The target was a YhbY family putative RNA-binding protein from Bacillota.

Target sequence: MLTNKQKKYLRSEAHSLNPIFQIGKDGTSTKQINSINDALKVKELIKVKLLGTCPQSINEVSIDICSKTRAEVVHIIGHTIILYKQSEKRIYKLP

Starting nanobody, numbered sequentially along the chain: QVQLVESGGGLVQAGGSLRLSCAASGFTSSKVFYWWYRQAPGKEREWVAAIYLLFDDIWYADSVKGRFTISRDNAKNTVYLQMNSLKPEDTAVYYCNVAVAPRSGSWEEYWGQGTQVTVSA

The predicted pose of the binder on its target:
Amino acid sequence: MLTNKQKKYLRSEAHSLNPIFQIGKDGTSTKQINSINDALKVKELIKVKLLGTCPQSINEVSIDICSKTRAEVVHIIGHTIILYKQSEKRIYKLP
Amino acid sequence: QVQLVESGGGLVQAGGSLRLSCAASGFTSSKVFYWWYRQAPGKEREWVAAIYLLFDDIWYADSVKGRFTISRDNAKNTVYLQMNSLKPEDTAVYYCNVAVAPRSGSWEEYWGQGTQVTVSA
């Protein structure tokens, strides 16, 4: 579980990132979650944006992704979720 | 060895079309991401579109949705970005980023050198 210091570091690192996933009318399907999990193995830190067509709330999406991928929420701002999961590459060096 | 070749950039007038190609070879996995990014002079690199080959999942940034389309040709190990209704604000160097799942260890990431797209008013 990320500490507050670690979340602050990761939020700073995420500032310049764009969302690379969008959750639309189908919500967090099995395929979408598996794609997000694999992307976390590559990037470790990603942004996921909810589209207006998404039938789930941002909290429901966050819970579904995190429970199934074991990613952690760094921050939620507007309709965007910042997710972190450490990979074997250890791209981000957590304080 | 993964080899990555981008092509298809050029100069086009507003309203025109271009098709970018990202030819990638030297891997045998179906767990492959292709991301398209672009970077205009003096701006941060921004994500444009993506495909995950394993599931044929495709995503687009809001700024290009409805105008850009990803497709692929598995026989040629190539992903295409069809860019229609181009605007001057689409002017940028476009980069292909490829990530491939290994048999063991970490995913491997590769970047192309970029291809220039210039859209004149």

All structures and all gains or losses in binding were computed, and none was checked by experiment.

The first variant changed F to I at position 33 of the binder, in CDR1, and computed binding went down sharply. F33 had packed against D38, A39 and V42 on a target helix, whereas isoleucine reached only D38. The smaller, branched side chain probably could not cover the nonpolar patch that the ring had spanned. The starting design was retained.

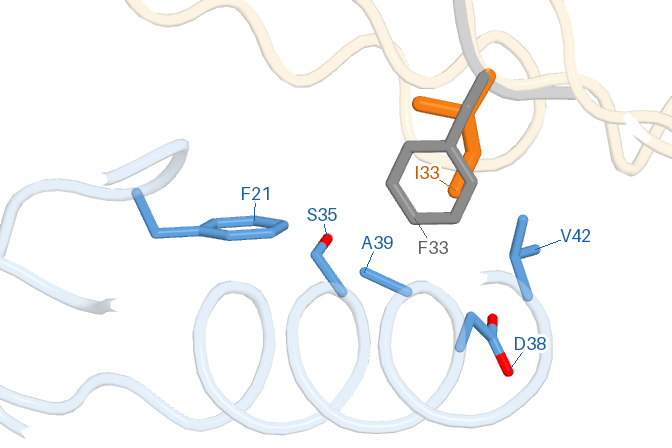
F to I at position 33 beside target D38, A39 and V42, with the old side chain gray, the new one orange and target residues blue. The close-ups each come from a single predicted structure, whose polar contacts are dashed; the text follows the consensus of the predictions, so the two can differ.

Two CDR3 substitutions, G to I at position 105 and W to P at position 107, together gave a large predicted loss. G105 had only grazed target E88, but W107 had lain against target D38, K41 and V42 and made a backbone hydrogen bond to K89. The variant could not be placed reliably on the target. Losing the large ring or restricting the loop's backbone could each have contributed.

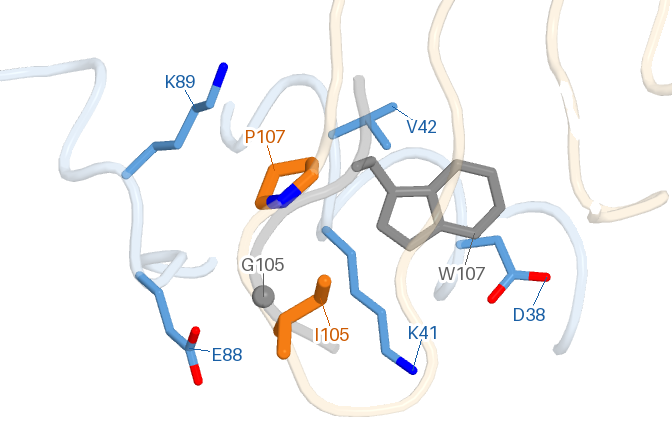
G to I at position 105 and W to P at position 107, with target D38, K41, V42, E88 and K89.

In CDR2, F to Y at position 55 was combined with D to E at position 57, and predicted binding was improved. Y55 kept the packing against target K31 and N34 and added a hydrogen bond to N34, plausibly through its new hydroxyl. The longer E57 preserved the hydrogen bond to target S35, while binder E109 lost contact with target V42. The added bond may explain the gain, although neither substitution was tried alone. Both were carried forward in what became the best design so far.

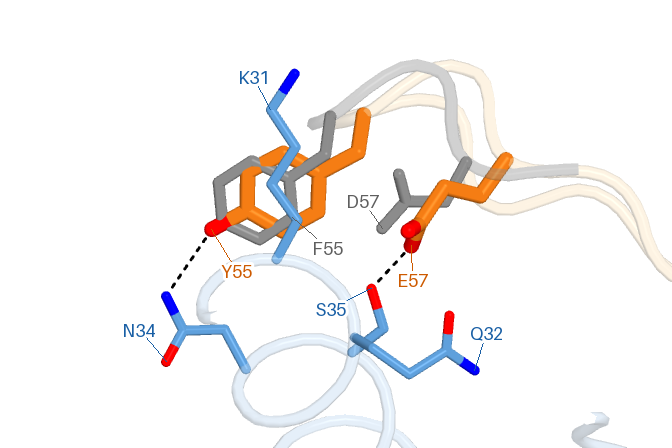
F to Y at position 55 and D to E at position 57, with target K31, Q32, N34 and S35.

The modelled interaction got weaker with K to R at binder position 31, in CDR1, and E back to D at position 57. The lysine had scarcely reached target D38; arginine formed a salt bridge with it but also lay near the positive charge of target K41. D57 still bonded to target S35. Charge repulsion, the shorter acid or both may have outweighed the new bridge.

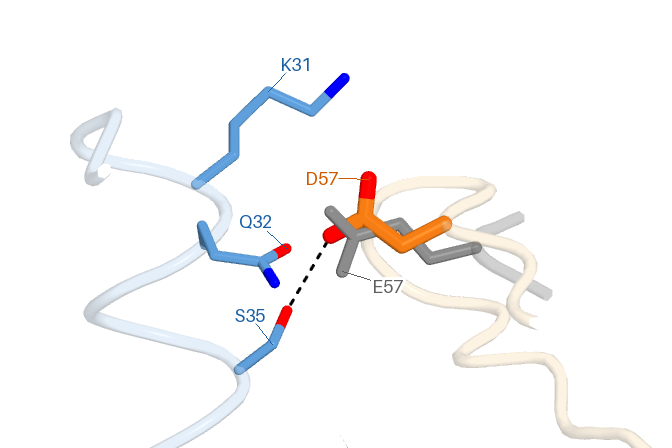
E to D at position 57, with target K31, Q32 and S35.

Changing Y to V at position 52, in CDR2, greatly reduced predicted binding. Y52 had packed against target S35 and D38 and hydrogen-bonded to D38. Valine offered neither the ring nor the hydroxyl, and no dependable binding arrangement emerged, suggesting that the tyrosine anchored this loop to the helix.

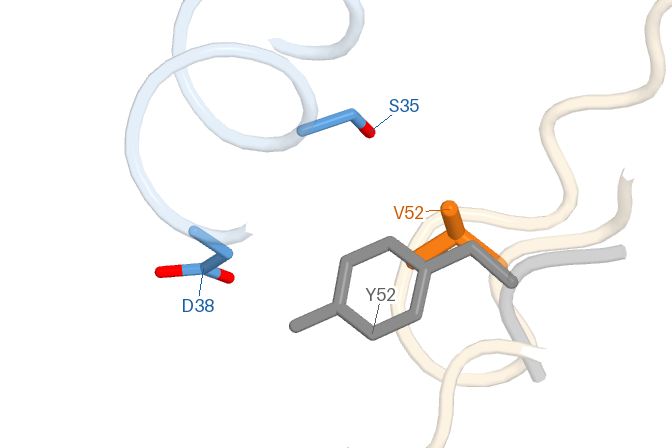
Y to V at position 52, with target S35 and D38.

With S to D at position 104, in CDR3, predicted binding was essentially unchanged. Neither residue made a lasting contact with the target, which probably explains why the added charge was tolerated. A salt bridge appeared between binder E108 and target K89 without evident benefit, and the substitution was not kept.

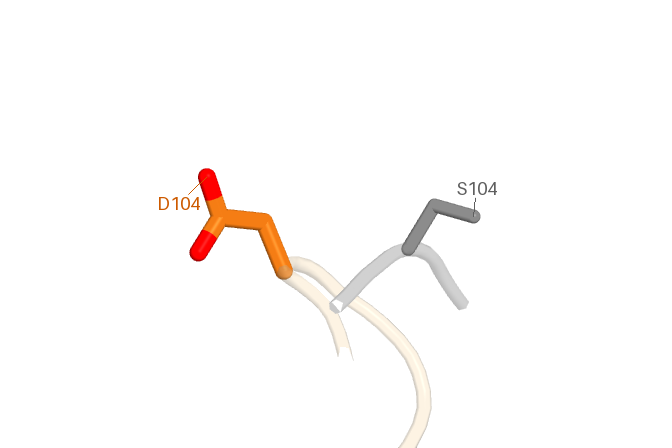
S to D at position 104, with the old binder overlaid on the new pose and no target residue near enough to draw.

A variant carrying W to N at position 59, in CDR2, and W to D at position 107 showed a predicted loss. W59 had packed on target F21 and S35; asparagine kept F21 and bonded to the backbone of target Q22. D107 gave up the tryptophan's contacts and only brushed target K89. Binder E57 also shifted from target S35 to Q32, and binder K31 approached the like-charged target K41. The new polar contacts apparently did not make up for two missing rings.

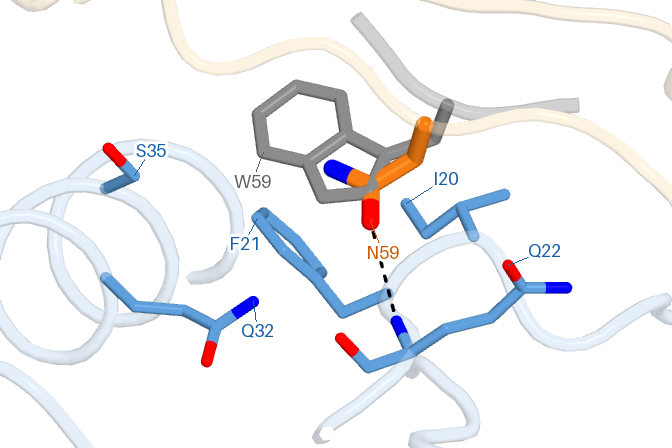
W to N at position 59, with target I20, F21, Q22, Q32 and S35.

L to F at position 54, in CDR2, left computed binding about level. Leucine had only skimmed target D38, and the larger ring found no stable partner. Binder K31 gained a salt bridge to D38 and binder E109 regained target V42, but the best design so far was not displaced.

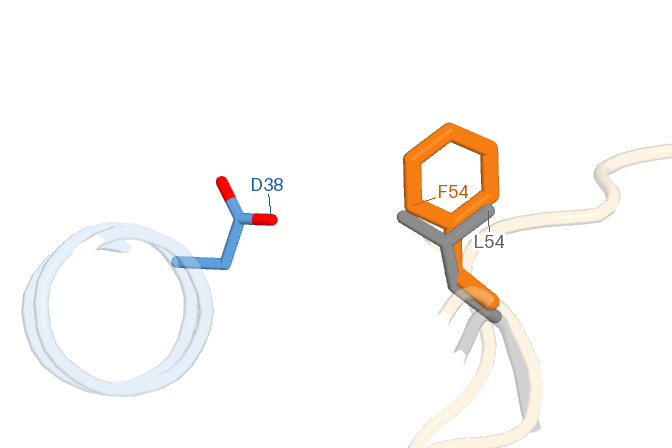
L to F at position 54, with target D38.

Pairing Y to F at position 52 with E to L at position 108, in CDR3, made the modelled interaction much weaker. F52 still packed on target S35 and D38 but, lacking a hydroxyl, lost the hydrogen bond to D38. E108 had been in marginal contact with target K89, and leucine made no consistent contact. New salt bridges from binder K31 to D38 and binder E109 to K89 did not compensate. The missing hydroxyl was a likely cause, though the pairing left this unproven.

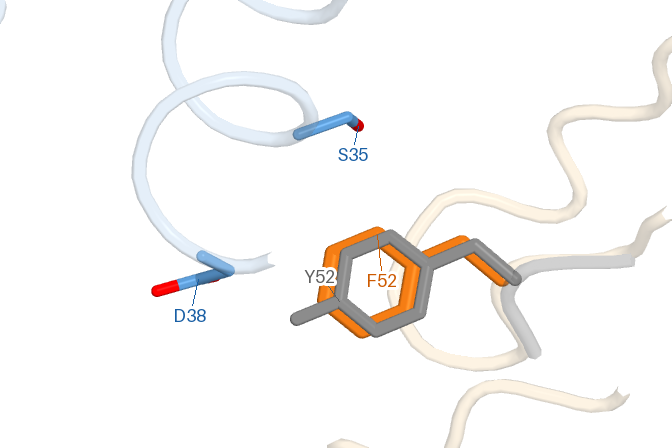
Y to F at position 52, with target S35 and D38.

Computed binding went down steeply with W to Y at position 35, in CDR1, and W to V at position 59. Y35 kept the tryptophan's contact with target K43 but lost V42, and V59 packed on target I20 and Q22 instead of F21 and S35. Backbone hydrogen bonds from binder W47 to target N18 and binder W107 to target K89 disappeared, although binder S106 and E109 gained contacts. The two smaller side chains may have let the binder settle into a poorer fit.

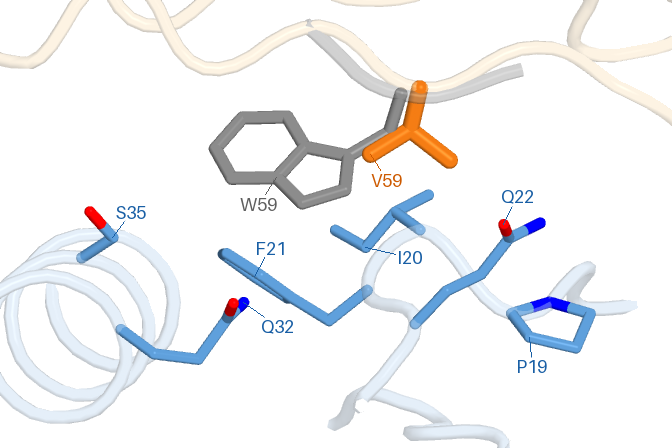
W to V at position 59, with target I20, F21, Q22 and S35.

On its own, W to V at position 107 produced a large predicted loss. Valine touched target V42 and K89 but no longer covered D38 and K41, and the backbone bond to K89 was gone. Binder W47 lost its bond to target N18, while binder K31 and A101 gained contacts with D38, bringing K31 near the like-charged K41. A small hydrophobic residue seemed unable to replace the broad tryptophan ring.

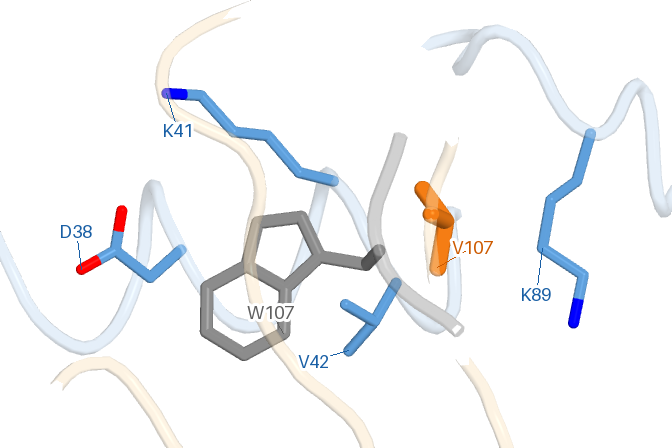
W to V at position 107, with target D38, K41, V42 and K89.

S to R at position 106, in CDR3, made little difference to predicted binding. Serine had hydrogen-bonded to target E88; arginine packed against that residue without forming the salt bridge its charge might suggest, and binder E109 regained target V42. One modest contact appeared to have replaced another, and serine was retained.

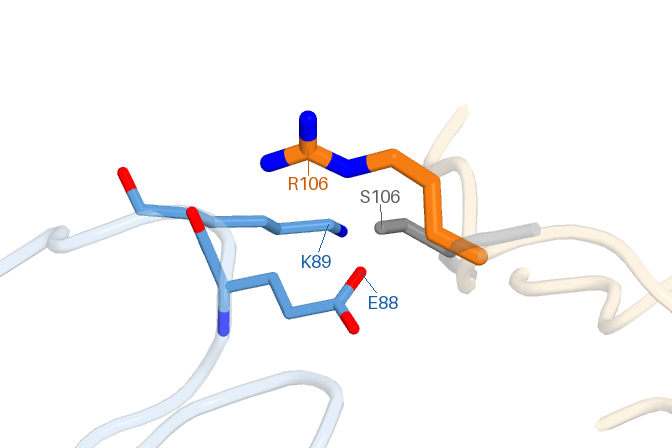
S to R at position 106, with target E88 and K89.

When Y to V at position 52 was combined with S to D at position 106, predicted binding was heavily reduced. The tyrosine's contacts with target S35 and D38 were removed, an acid replaced the serine that had bonded to the acidic target E88, and the model found no convincing complex. V52 alone had done the same, so the effect of D106 could not be judged.

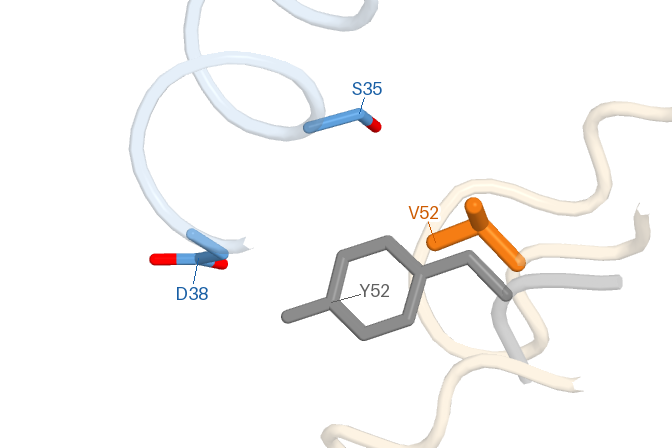
Y to V at position 52, with target S35 and D38.

Y to I at position 52 together with W to P at position 59 led to a large predicted loss. The substitutions removed two CDR2 rings that had covered target F21, S35 and D38, and the binder's position became uncertain. Proline may also have distorted the backbone, but the two effects were not separated.

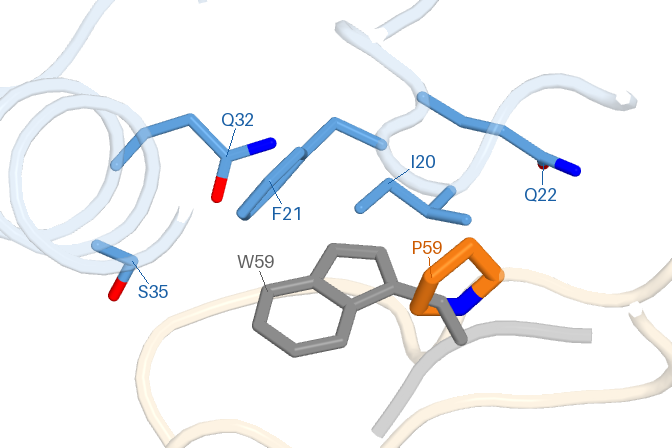
W to P at position 59, with target I20, F21, Q22 and S35.

After L to Y at position 54, the modelled interaction was about as strong as before. Leucine's faint contact with target D38 vanished and, like phenylalanine, tyrosine did not engage the target consistently. Binder K31, S106 and E109 gained contacts, while binder W107 lost its backbone bond to target K89. Extra aromatic surface seemed to have little use here, and leucine stayed.

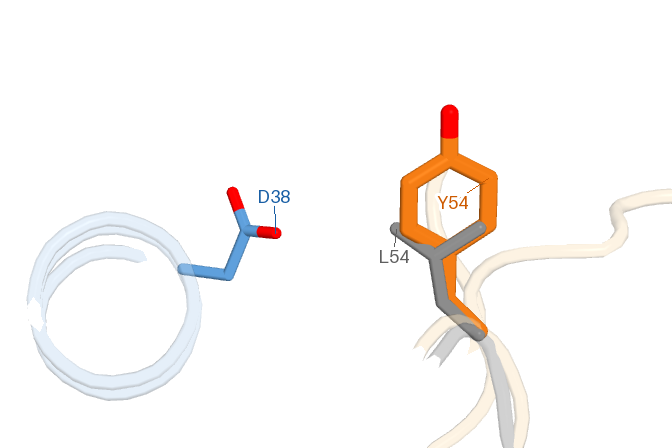
L to Y at position 54, with target D38.

Computed binding fell far with Y to L at position 52. As with valine, no trustworthy pose remained once the tyrosine's packing on target S35 and D38 and its bond to D38 were removed. Hydrophobic bulk alone was apparently insufficient at this polar part of the helix.

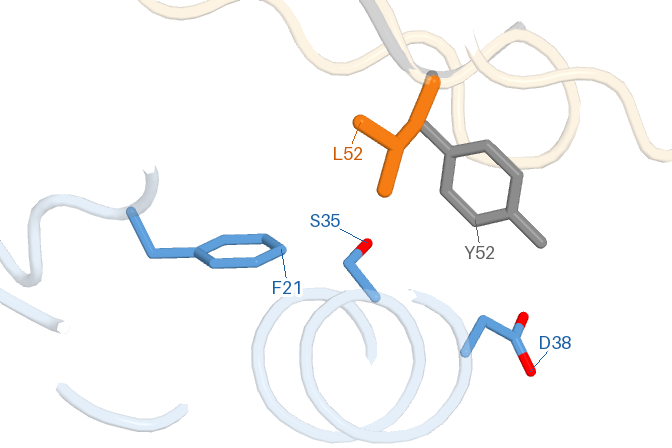
Y to L at position 52, with target F21, S35 and D38.

The substitution A to G at position 99, in CDR3, gave a predicted gain. Alanine had packed on target V42, which glycine hardly reached, so the local contact did not explain the result. Elsewhere, binder E108 formed a salt bridge with target K89 and binder E109 packed on V42, while binder W107 lost its backbone bond to K89. Glycine may have let the loop settle more favorably, although the same contact changes had appeared in variants with no gain. G99 joined Y55 and E57 in the best design so far.

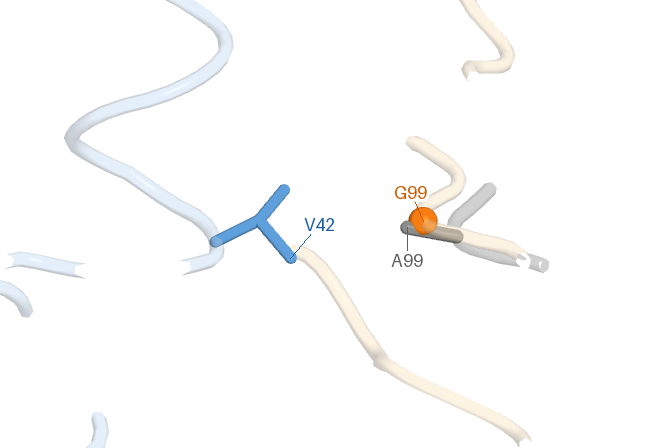
A to G at position 99, with target V42.

On that background, F to W at position 33 reduced predicted binding. F33 by then packed against target F21, S35, D38 and A39, and tryptophan touched the same residues, but binder W59 lost its contact with S35. The larger ring may have crowded its neighbor. Together with the isoleucine result, this suggested a site sized for phenylalanine.

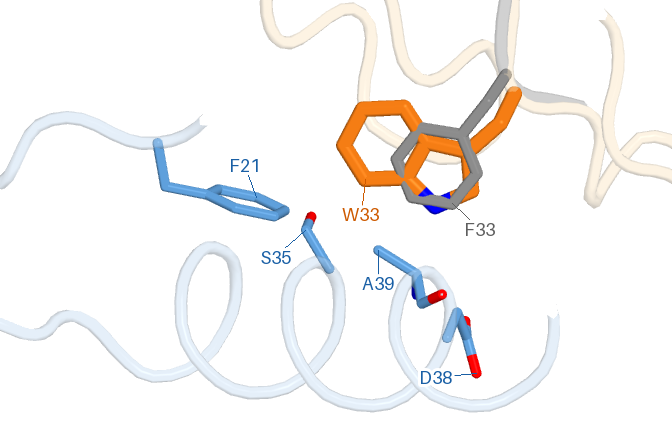
F to W at position 33, with target F21, S35, D38 and A39.

Combining A to G at position 101 with R to P at position 103 left computed binding much the same. Neither CDR3 position held a persistent target contact before or after, so this stretch of the loop probably contributed little directly. The substitutions were not adopted.

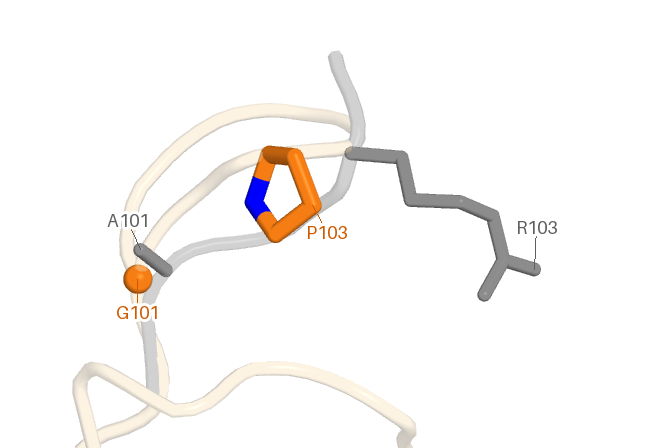
A to G at position 101 and R to P at position 103, with no target residue near enough to draw.

The best design overall carried F to Y at position 55, D to E at position 57 and A to G at position 99. Its predicted binding was greatly improved over the start, and its interface was modelled with confidence.

Final sequence: QVQLVESGGGLVQAGGSLRLSCAASGFTSSKVFYWWYRQAPGKEREWVAAIYLLYDEIWYADSVKGRFTISRDNAKNTVYLQMNSLKPEDTAVYYCNVGVAPRSGSWEEYWGQGTQVTVSA

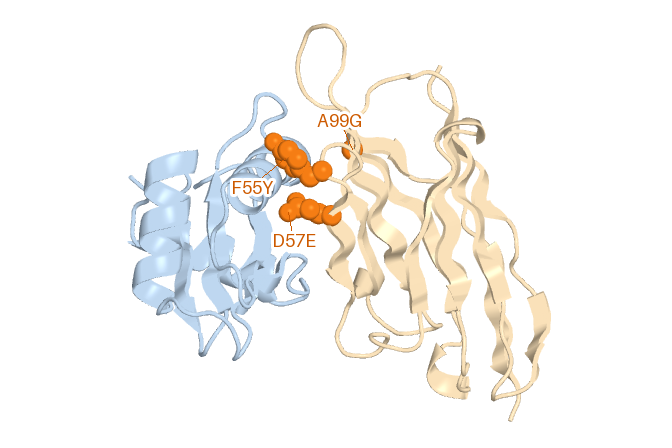
The whole final complex, with the target pale blue, the binder pale orange and side chains that differ from the start as orange spheres.

The predictions favored a binder that covered the target helix from K31 to K43, and the adjacent F21, with aromatic side chains. The clearest preferences were phenylalanine at binder position 33, tyrosine at 52 to pack on and bond to target D38, and tryptophan at 107 across target D38, K41 and V42. Tryptophans at 35 and 59 also appeared important, though they were replaced only in paired substitutions. Y55 and E57 were favored as a pair, bonding to target N34 and S35, as was glycine at 99.

Around this core, binder Y37, N97 and E109 made polar contacts with target K43, binder E108 and D62 formed salt bridges with target K89 and K49 respectively, and the backbones of binder W47 and Y60 bonded to target N18 and Q22; none of these binder positions was varied alone. The substitutions tried at 54, 101, 103, 104 and 106 brought no predicted gain. The predictions argued against shrinking the central rings, enlarging F33, or counting on an extra salt bridge to make up for lost aromatic packing.